The binder covers a patch of an EthD family reductase where helices meet strands. Leucines and prolines give this surface a nonpolar middle, with charged side chains around the rim.

Target sequence: MGKTYTKRLGILRRKDGLTHEQFVDHWMNRHAPLCMKLPGLRRYSVNLVDRGRFPHFDYDGFSELWFDSEADLTAALQSEEGRTLLADLPNFAKDVSPILSVETQMLWP

Starting minibinder, 69 residues: MTDEEKKEIIKVMKALFKNSLKNDEFKDLPPEEAEKILVERFKDEFEMMGVKDAEETIRKVFREVVKLN

Backbone model:
């Protein structure tokens, strides 16, 4: 079954002054719970980059958010939950690169 | 979008740009090149959030951040 989603990535750099542990703690225990409240969110994952093994990759992690359509993503971003989520970013990230894509699931469990 | 909602987005935008300007990738860039990158990176996202004049807003906020630094 080749289901497609509108997929948003947020590719993050850790805020100066935070340790790796502090960055992960904030993301998992503060930011991710806010993200899970987004209306229409179907799936959500957080991916932590192993900077020790991949020192040339200049980002610390990325999130993946799945929505049924771009309209659903837009509604989520314009919601109160979306604004609350956005407002939390500067607390633990110094930079974010938002990416919009369409995911086709070629081999899926 | 209410004025208060836009004010909240602008506050976050300022905080992100202040943090971004401390990155090594922007350290030696002329301000106009940094501005171009931030517009390209964020225009679509803020349009999707309801900021109808996103490019102009990003440029204005960036210039305020640079001016204060």
């Amino acid at each position: 079954m080749g289901k497609t989603y509108t997929k948003r990535l947020g590719i993050l750099r850790r805020k100066d002054g935070l340790t790796h542990e502090q960055f992960v703690d904030h993301w998992m225990n503060r930011h991710a719970p806010l993200c899970m409240k987004l209306p229409g969110l179907r799936r959500y994952s957080v991916n932590l980059v192993d900077r020790g093994r991949f020192p040339h990759f200049d980002y610390d992690g990325f999130s993946e958010l799945w929505f049924d359509s771009e309209a659903d993503l837009t509604a989520a971003l314009q919601s109160e939950e979306g604004r609350t989520l956005l407002a939390d970013l500067p607390n633990f990230a110094k930079d974010v690169s938002p990416i919009l894509s369409v995911e086709t699931q070629m081999l899926w469990p | 979008m209410t004025d208060e909602e836009k004010k909240e987005i602008i506050k976050v935008m300022k905080a992100l740009f202040k943090n971004s300007l401390k990155n090594d990738e922007f350290k030696d860039l002329p301000p106009e090149e940094a501005e171009k990158i931030l517009v390209e990176r964020f225009k679509d996202e803020f349009e999707m959030m309801g900021v109808k004049d996103a490019e102009e807003t990003i440029r204005k906020v960036f210039r305020e951040v640079v001016k204060l630094n």

The binder's first helix lies across target Leu86 and Pro90, its second covers target Leu77 and Pro98, and the loop between them approaches target Arg13 and Asp95. All structures here are modelled, and all binding effects are predicted from them rather than measured. Each step mutates the working design, the best so far, and only improvements carry forward.

## Step 1: Glu47 to Gln

Binder Glu47, in the second helix, only grazes target Gln78. Judged against the working design, Gln confers no predicted change in binding. It makes no lasting contact, so the position probably contributes little.

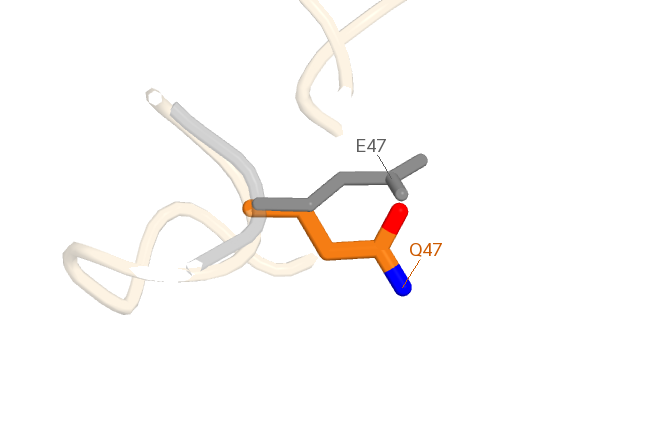
Glu47 to Gln, with the old side chain gray and the new orange; target residues, blue in other close-ups, are too distant to appear. Dashes in these pictures mark polar contacts in a single prediction; a bond that most other predictions lack is treated as absent in the text.

## Step 2: Phe42 to Asp, Met48 to Gln

In the second helix, binder Phe42 rests on target Val96 and Pro98, and binder Met48 on target Glu70, Leu73, Leu77 and Leu100. The way I see it, the pair is a predicted loss for binding. No reliable pose emerges. Polar groups may suit these largely nonpolar patches poorly, but this step cannot apportion blame.

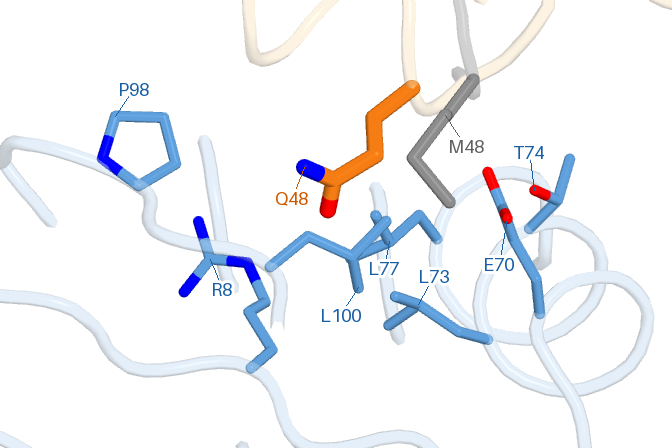
Met48 to Gln, with target Glu70, Leu73, Leu77 and Leu100.

## Step 3: Glu5 to Arg

Binder Glu5, in the first helix, forms a salt bridge with target Arg83. With Arg, the binder appears in the model to bind less tightly. Its placement is uncertain; repulsion between the arginines is a plausible cause.

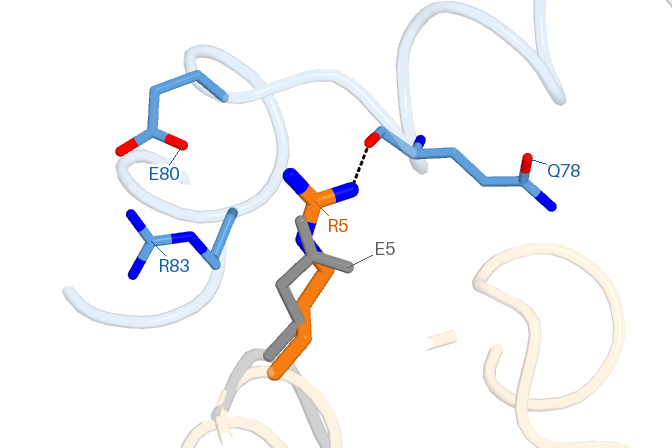
Glu5 to Arg, with target Gln78, Glu80 and Arg83.

## Step 4: Asn19 to Ile

Binder Asn19, in the first helix, hydrogen-bonds to the backbone of target Ala93 and leans on target Lys94. The Ile variant's affinity is estimated to be lower than the working design's. The pose is unresolved, but Ile cannot make a side-chain hydrogen bond, which may explain the loss.

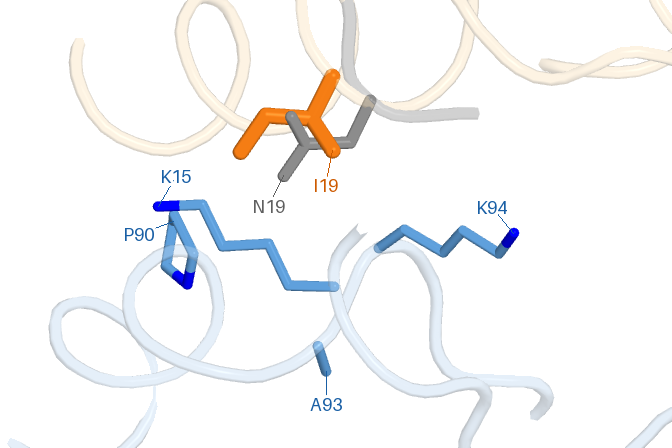
Asn19 to Ile, with target Lys15, Pro90, Ala93 and Lys94.

## Step 5: Phe42 to Lys

The ring of binder Phe42 lies against target Val96 and Pro98. With Lys in place, predicted binding stays about level. Lys forms a salt bridge with target Asp95 and hydrogen-bonds to the Val96 backbone, perhaps offsetting the lost packing.

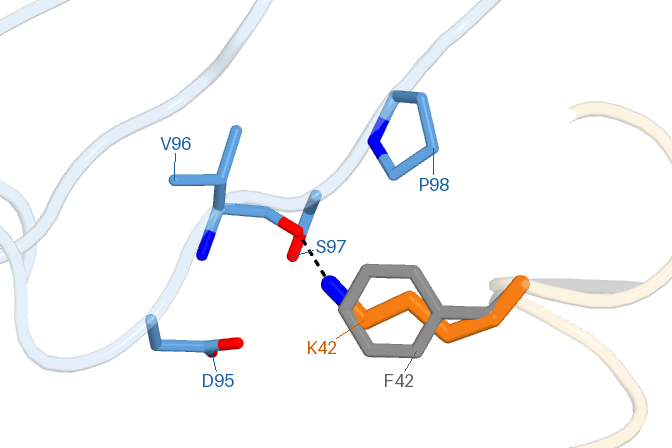
Phe42 to Lys, with target Asp95, Val96, Ser97 and Pro98.

## Step 6: Glu5 to Val

Binder Glu5 both touches target Arg83 and pairs with its charge. Judged against the working design, Val leaves predicted binding essentially unchanged. It keeps the packing without the salt bridge, suggesting that the bridge is dispensable.

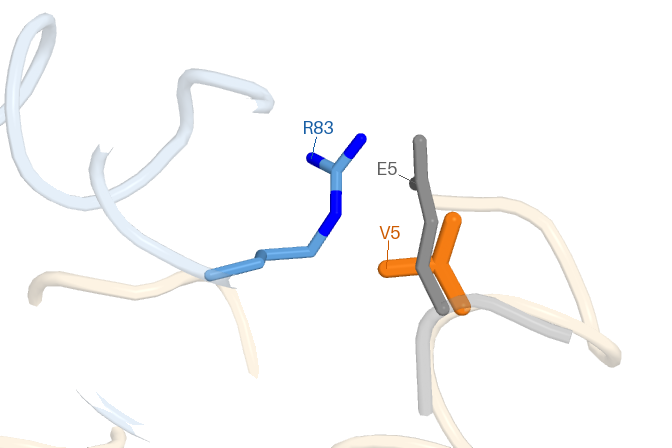
Glu5 to Val, with target Arg83.

## Step 7: Leu16 to Ser, Met48 to Trp

Binder Leu16, in the first helix, touches target Pro90, while binder Met48 nestles among target Leu73, Leu77 and Leu100. As I read it, the pair is a large predicted loss. The model finds no convincing placement. Ser may give up useful packing and Trp may be too bulky, though neither effect is isolated.

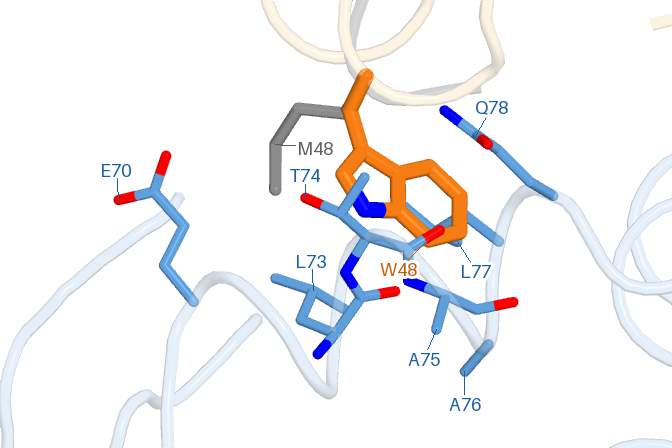
Met48 to Trp, overlaid on the earlier design's pose, with target Leu73, Thr74 and Leu77.

## Step 8: Ser20 to Ala

Binder Ser20, late in the first helix, hydrogen-bonds to target Asp95 and the backbone of target Lys94. With Ala, the binder is predicted to bind more tightly, and the mutation is kept.

The backbone-to-backbone bond with target Lys94 survives. Binder Glu8 gains a salt bridge to target Arg83, and binder Asn19 a hydrogen bond to the target Pro90 backbone, while some packing on target Leu86 and Glu70 is lost. Ala favors helices and may help this one settle.

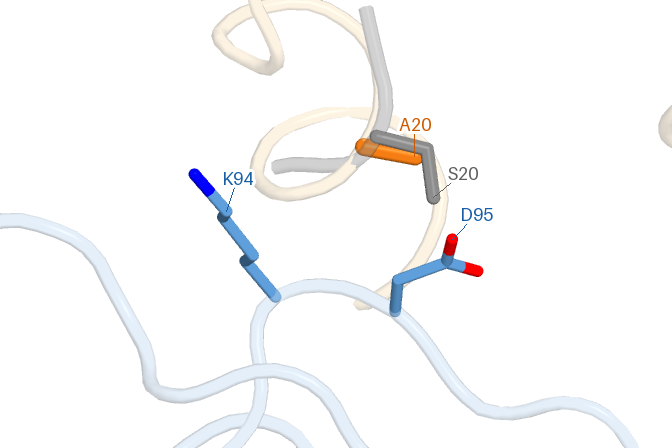
Ser20 to Ala, with target Lys94 and Asp95.

## Step 9: Val12 to Arg

Binder Val12, in the first helix, sits against target Leu86, Ala87 and Pro90. The Arg variant's affinity is estimated to be far lower than the working design's. No dependable pose results; a long, charged side chain probably fits badly in this nonpolar spot near target Arg83.

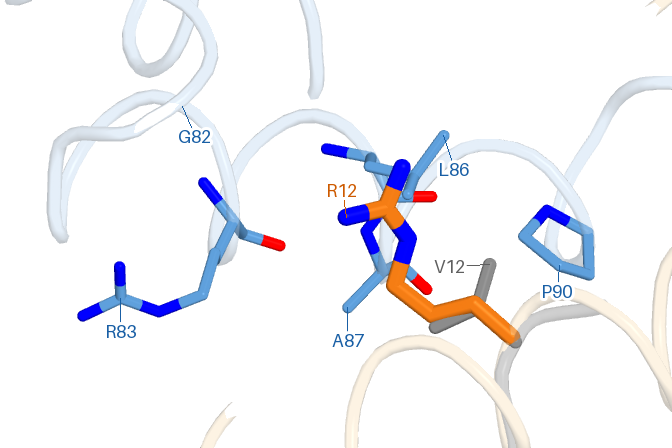
Val12 to Arg, overlaid on the earlier design's pose, with target Arg83, Leu86, Ala87 and Pro90.

## Step 10: Glu25 to Arg, Arg41 to Lys

Binder Glu25, in the loop, pairs with target Arg13 but lies near the like charges of target Asp58 and Asp95. Binder Arg41, in the second helix, pairs with target Asp95 and touches Ser97, close to target Arg13. With both mutations in place, predicted binding rises, and both carry forward.

Arg25 forms salt bridges with target Asp58 and Asp95 and hydrogen-bonds to target Tyr59. Lys41 keeps the Asp95 bridge and hydrogen-bonds to target Ser97. Better charge matching is the likely reason, though neither mutation can be credited alone.

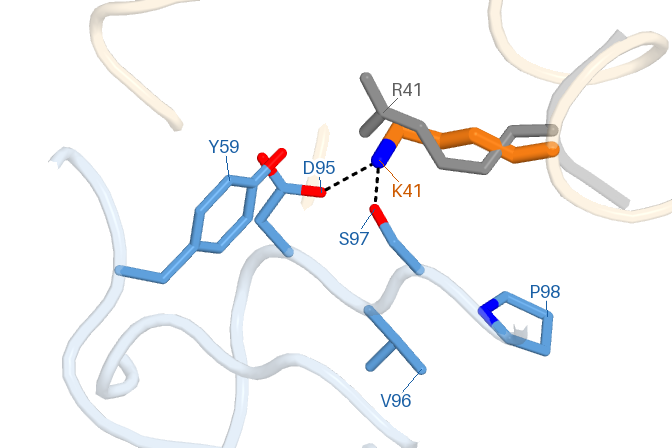
Arg41 to Lys, with target Tyr59, Asp95 and Ser97.

## Step 11: Glu5 to Gln

Binder Glu5 still pairs with target Arg83. Judged against the working design, Gln confers no clear change in computed binding. It stays against Arg83, although the salt bridges from binder positions 5 and 8 disappear. As with Val, a neutral residue seems sufficient.

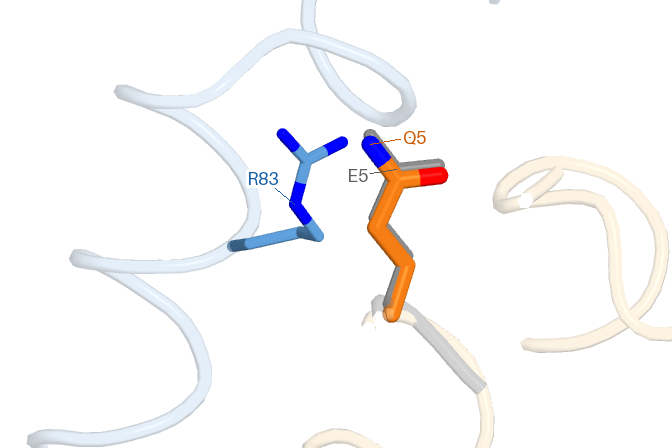
Glu5 to Gln, with target Arg83.

## Step 12: Asp24 to Glu

Binder Asp24, in the loop, has a salt bridge to target Arg13, acquired in step 10. The way I see it, Glu is a non-event for predicted binding. It also reaches target Lys94, but a bridge that is probably exposed to water may add little.

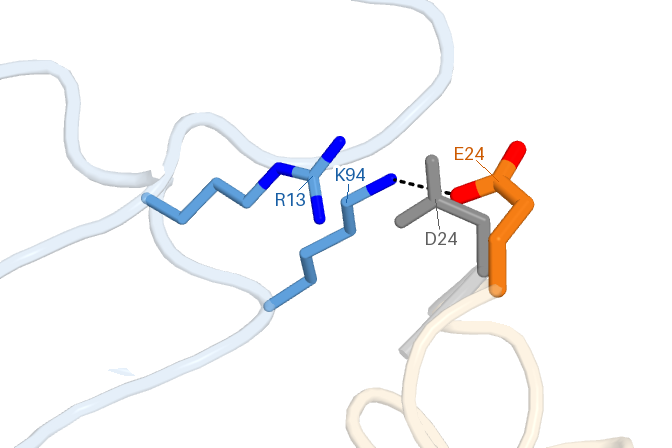
Asp24 to Glu, with target Arg13 and Lys94.

## Step 13: Val12 to Ile

Binder Val12 contacts target Leu86, Ala87 and Pro90. With Ile, the binder appears in the model to bind more tightly, so Ile12 joins the working design. It keeps target Leu86 and Ala87 and trades Pro90 for Arg83, while binder Glu45 now touches target Leu86. The extra carbon plausibly fills the space better.

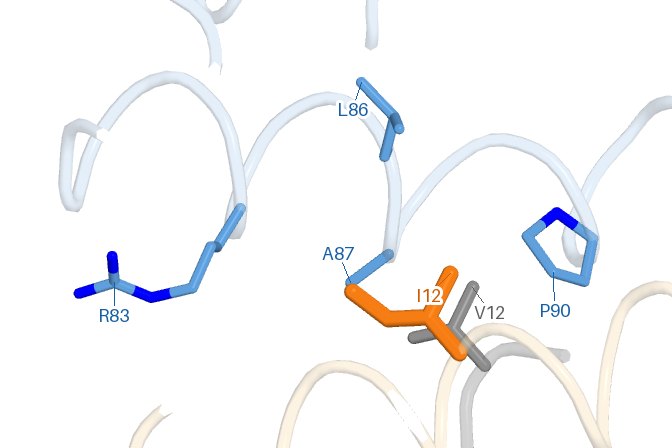
Val12 to Ile, with target Arg83, Leu86, Ala87 and Pro90.

## Step 14: Phe26 to Tyr

Binder Phe26, in the loop, just brushes target Asp95. The Tyr variant's affinity is estimated to be close to the working design's. Its contact is equally marginal, so the added hydroxyl apparently finds no useful partner.

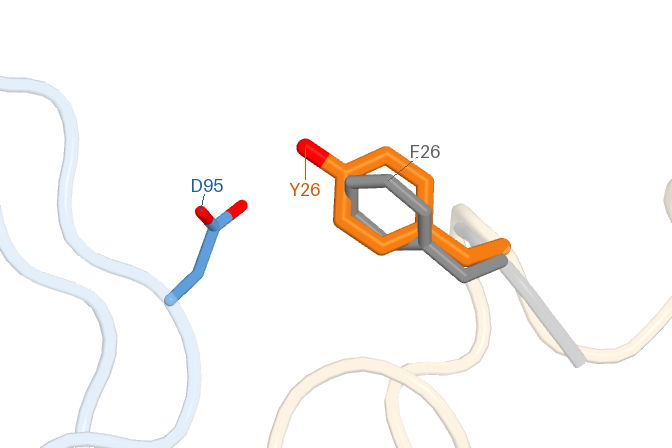
Phe26 to Tyr, with target Asp95.

## Step 15: Lys41 to Phe, Glu45 to Gln

Binder Lys41 makes polar contacts with target Asp95, Val96 and Ser97. One turn along, binder Glu45 pairs with target Arg8 and touches target Leu86 and Pro98. With both mutations in place, predicted binding falls sharply. The complex cannot be modelled with confidence. Losing the salt bridges is a likely cause, but each mutation's share is unknown.

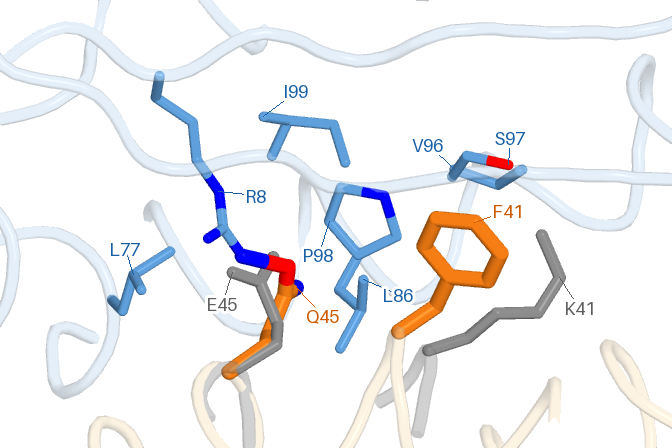
Lys41 to Phe and Glu45 to Gln, with target Arg8, Leu86, Ser97 and Pro98.

## Step 16: Phe42 to Asp

Binder Phe42, which covers target Val96 and Pro98, now changes to Asp on its own. Judged against the working design, this confers diminished predicted binding. Asp hardly reaches either residue. It seems to surrender the packing without the compensating polar contacts that Lys makes.

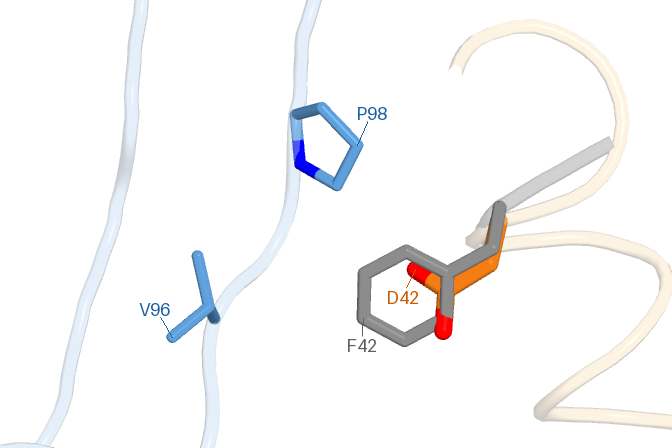
Phe42 to Asp, with target Val96 and Pro98.

## Step 17: Met49 to Leu

Binder Met49, in the second helix, fits against target Leu77, Arg83 and Leu86. As I read it, Leu is a large loss for predicted binding. It keeps the leucines but misses target Arg83; binder Ile12 also loses Arg83, and binder Glu45 loses target Leu86. The branched side chain may disturb the fit, though these modest changes do not fully explain such a drop.

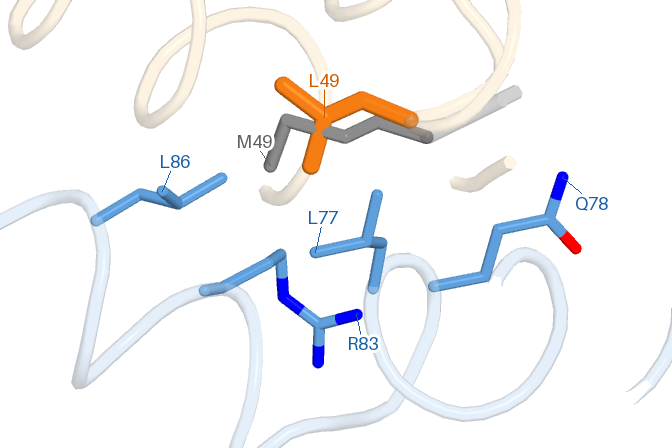
Met49 to Leu, with target Leu77, Gln78, Arg83 and Leu86.

## Step 18: Phe26 to Asn

Binder Phe26 has only glancing contact with target Asp95. With Asn, the binder is expected to bind less tightly. Asn holds no steady contact, and binder Lys41 loses its hydrogen bond to the target Val96 backbone. Since Tyr is tolerated, an aromatic ring may support the binder's own loop.

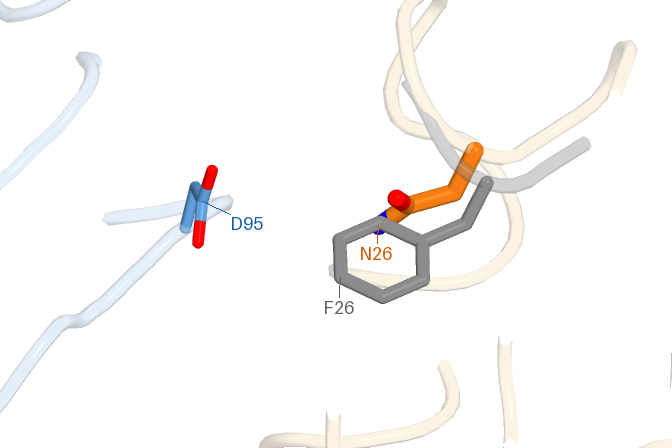
Phe26 to Asn, with target Asp95.

## The resulting design

The best design comes from step 13 and carries Val12 to Ile, Ser20 to Ala, Glu25 to Arg and Arg41 to Lys. Its predicted binding is far better than the starting design's, and its interface is modelled with confidence.

Final sequence: MTDEEKKEIIKIMKALFKNALKNDRFKDLPPEEAEKILVEKFKDEFEMMGVKDAEETIRKVFREVVKLN

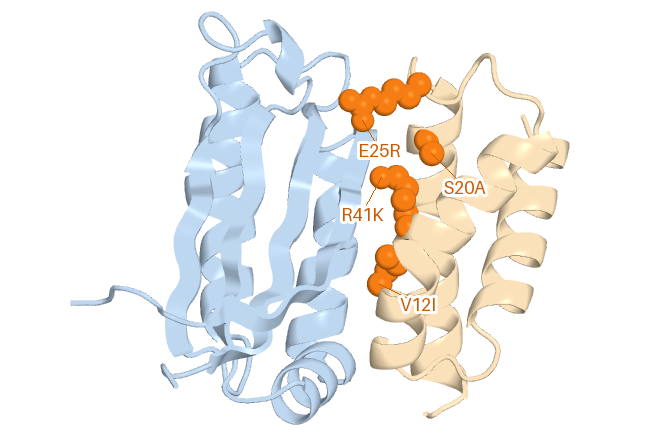
The final complex, with the target pale blue, the binder pale orange and the mutated side chains as orange spheres.

## What this target wants

In the middle of the interface, the predictions favor closely fitted nonpolar side chains: binder Ile12 against target Arg83, Leu86 and Ala87, and binder Met49 against target Leu77, Arg83 and Leu86. Binder Phe42 covers target Val96 and Pro98, though Lys can substitute through polar contacts. Binder Leu16 and Met48 also pack here, but are changed only in pairs.

Around the rim, they favor binder Asn19 for hydrogen bonds to the target backbone, Ala at 20 and an aromatic ring at 26. Binder Arg25 and Lys41 together suit the acidic patch of target Asp58 and Asp95, while binder Asp24 and Glu45 meet target Arg13 and Arg8, respectively. Binder position 5 can be acidic or neutral.

The predictions argue against giving the binder Arg at 5 or 12, Ile at 19, Asn at 26, Asp at 42 or even the seemingly conservative Leu at 49, and against removing the charges at 41 and 45 together.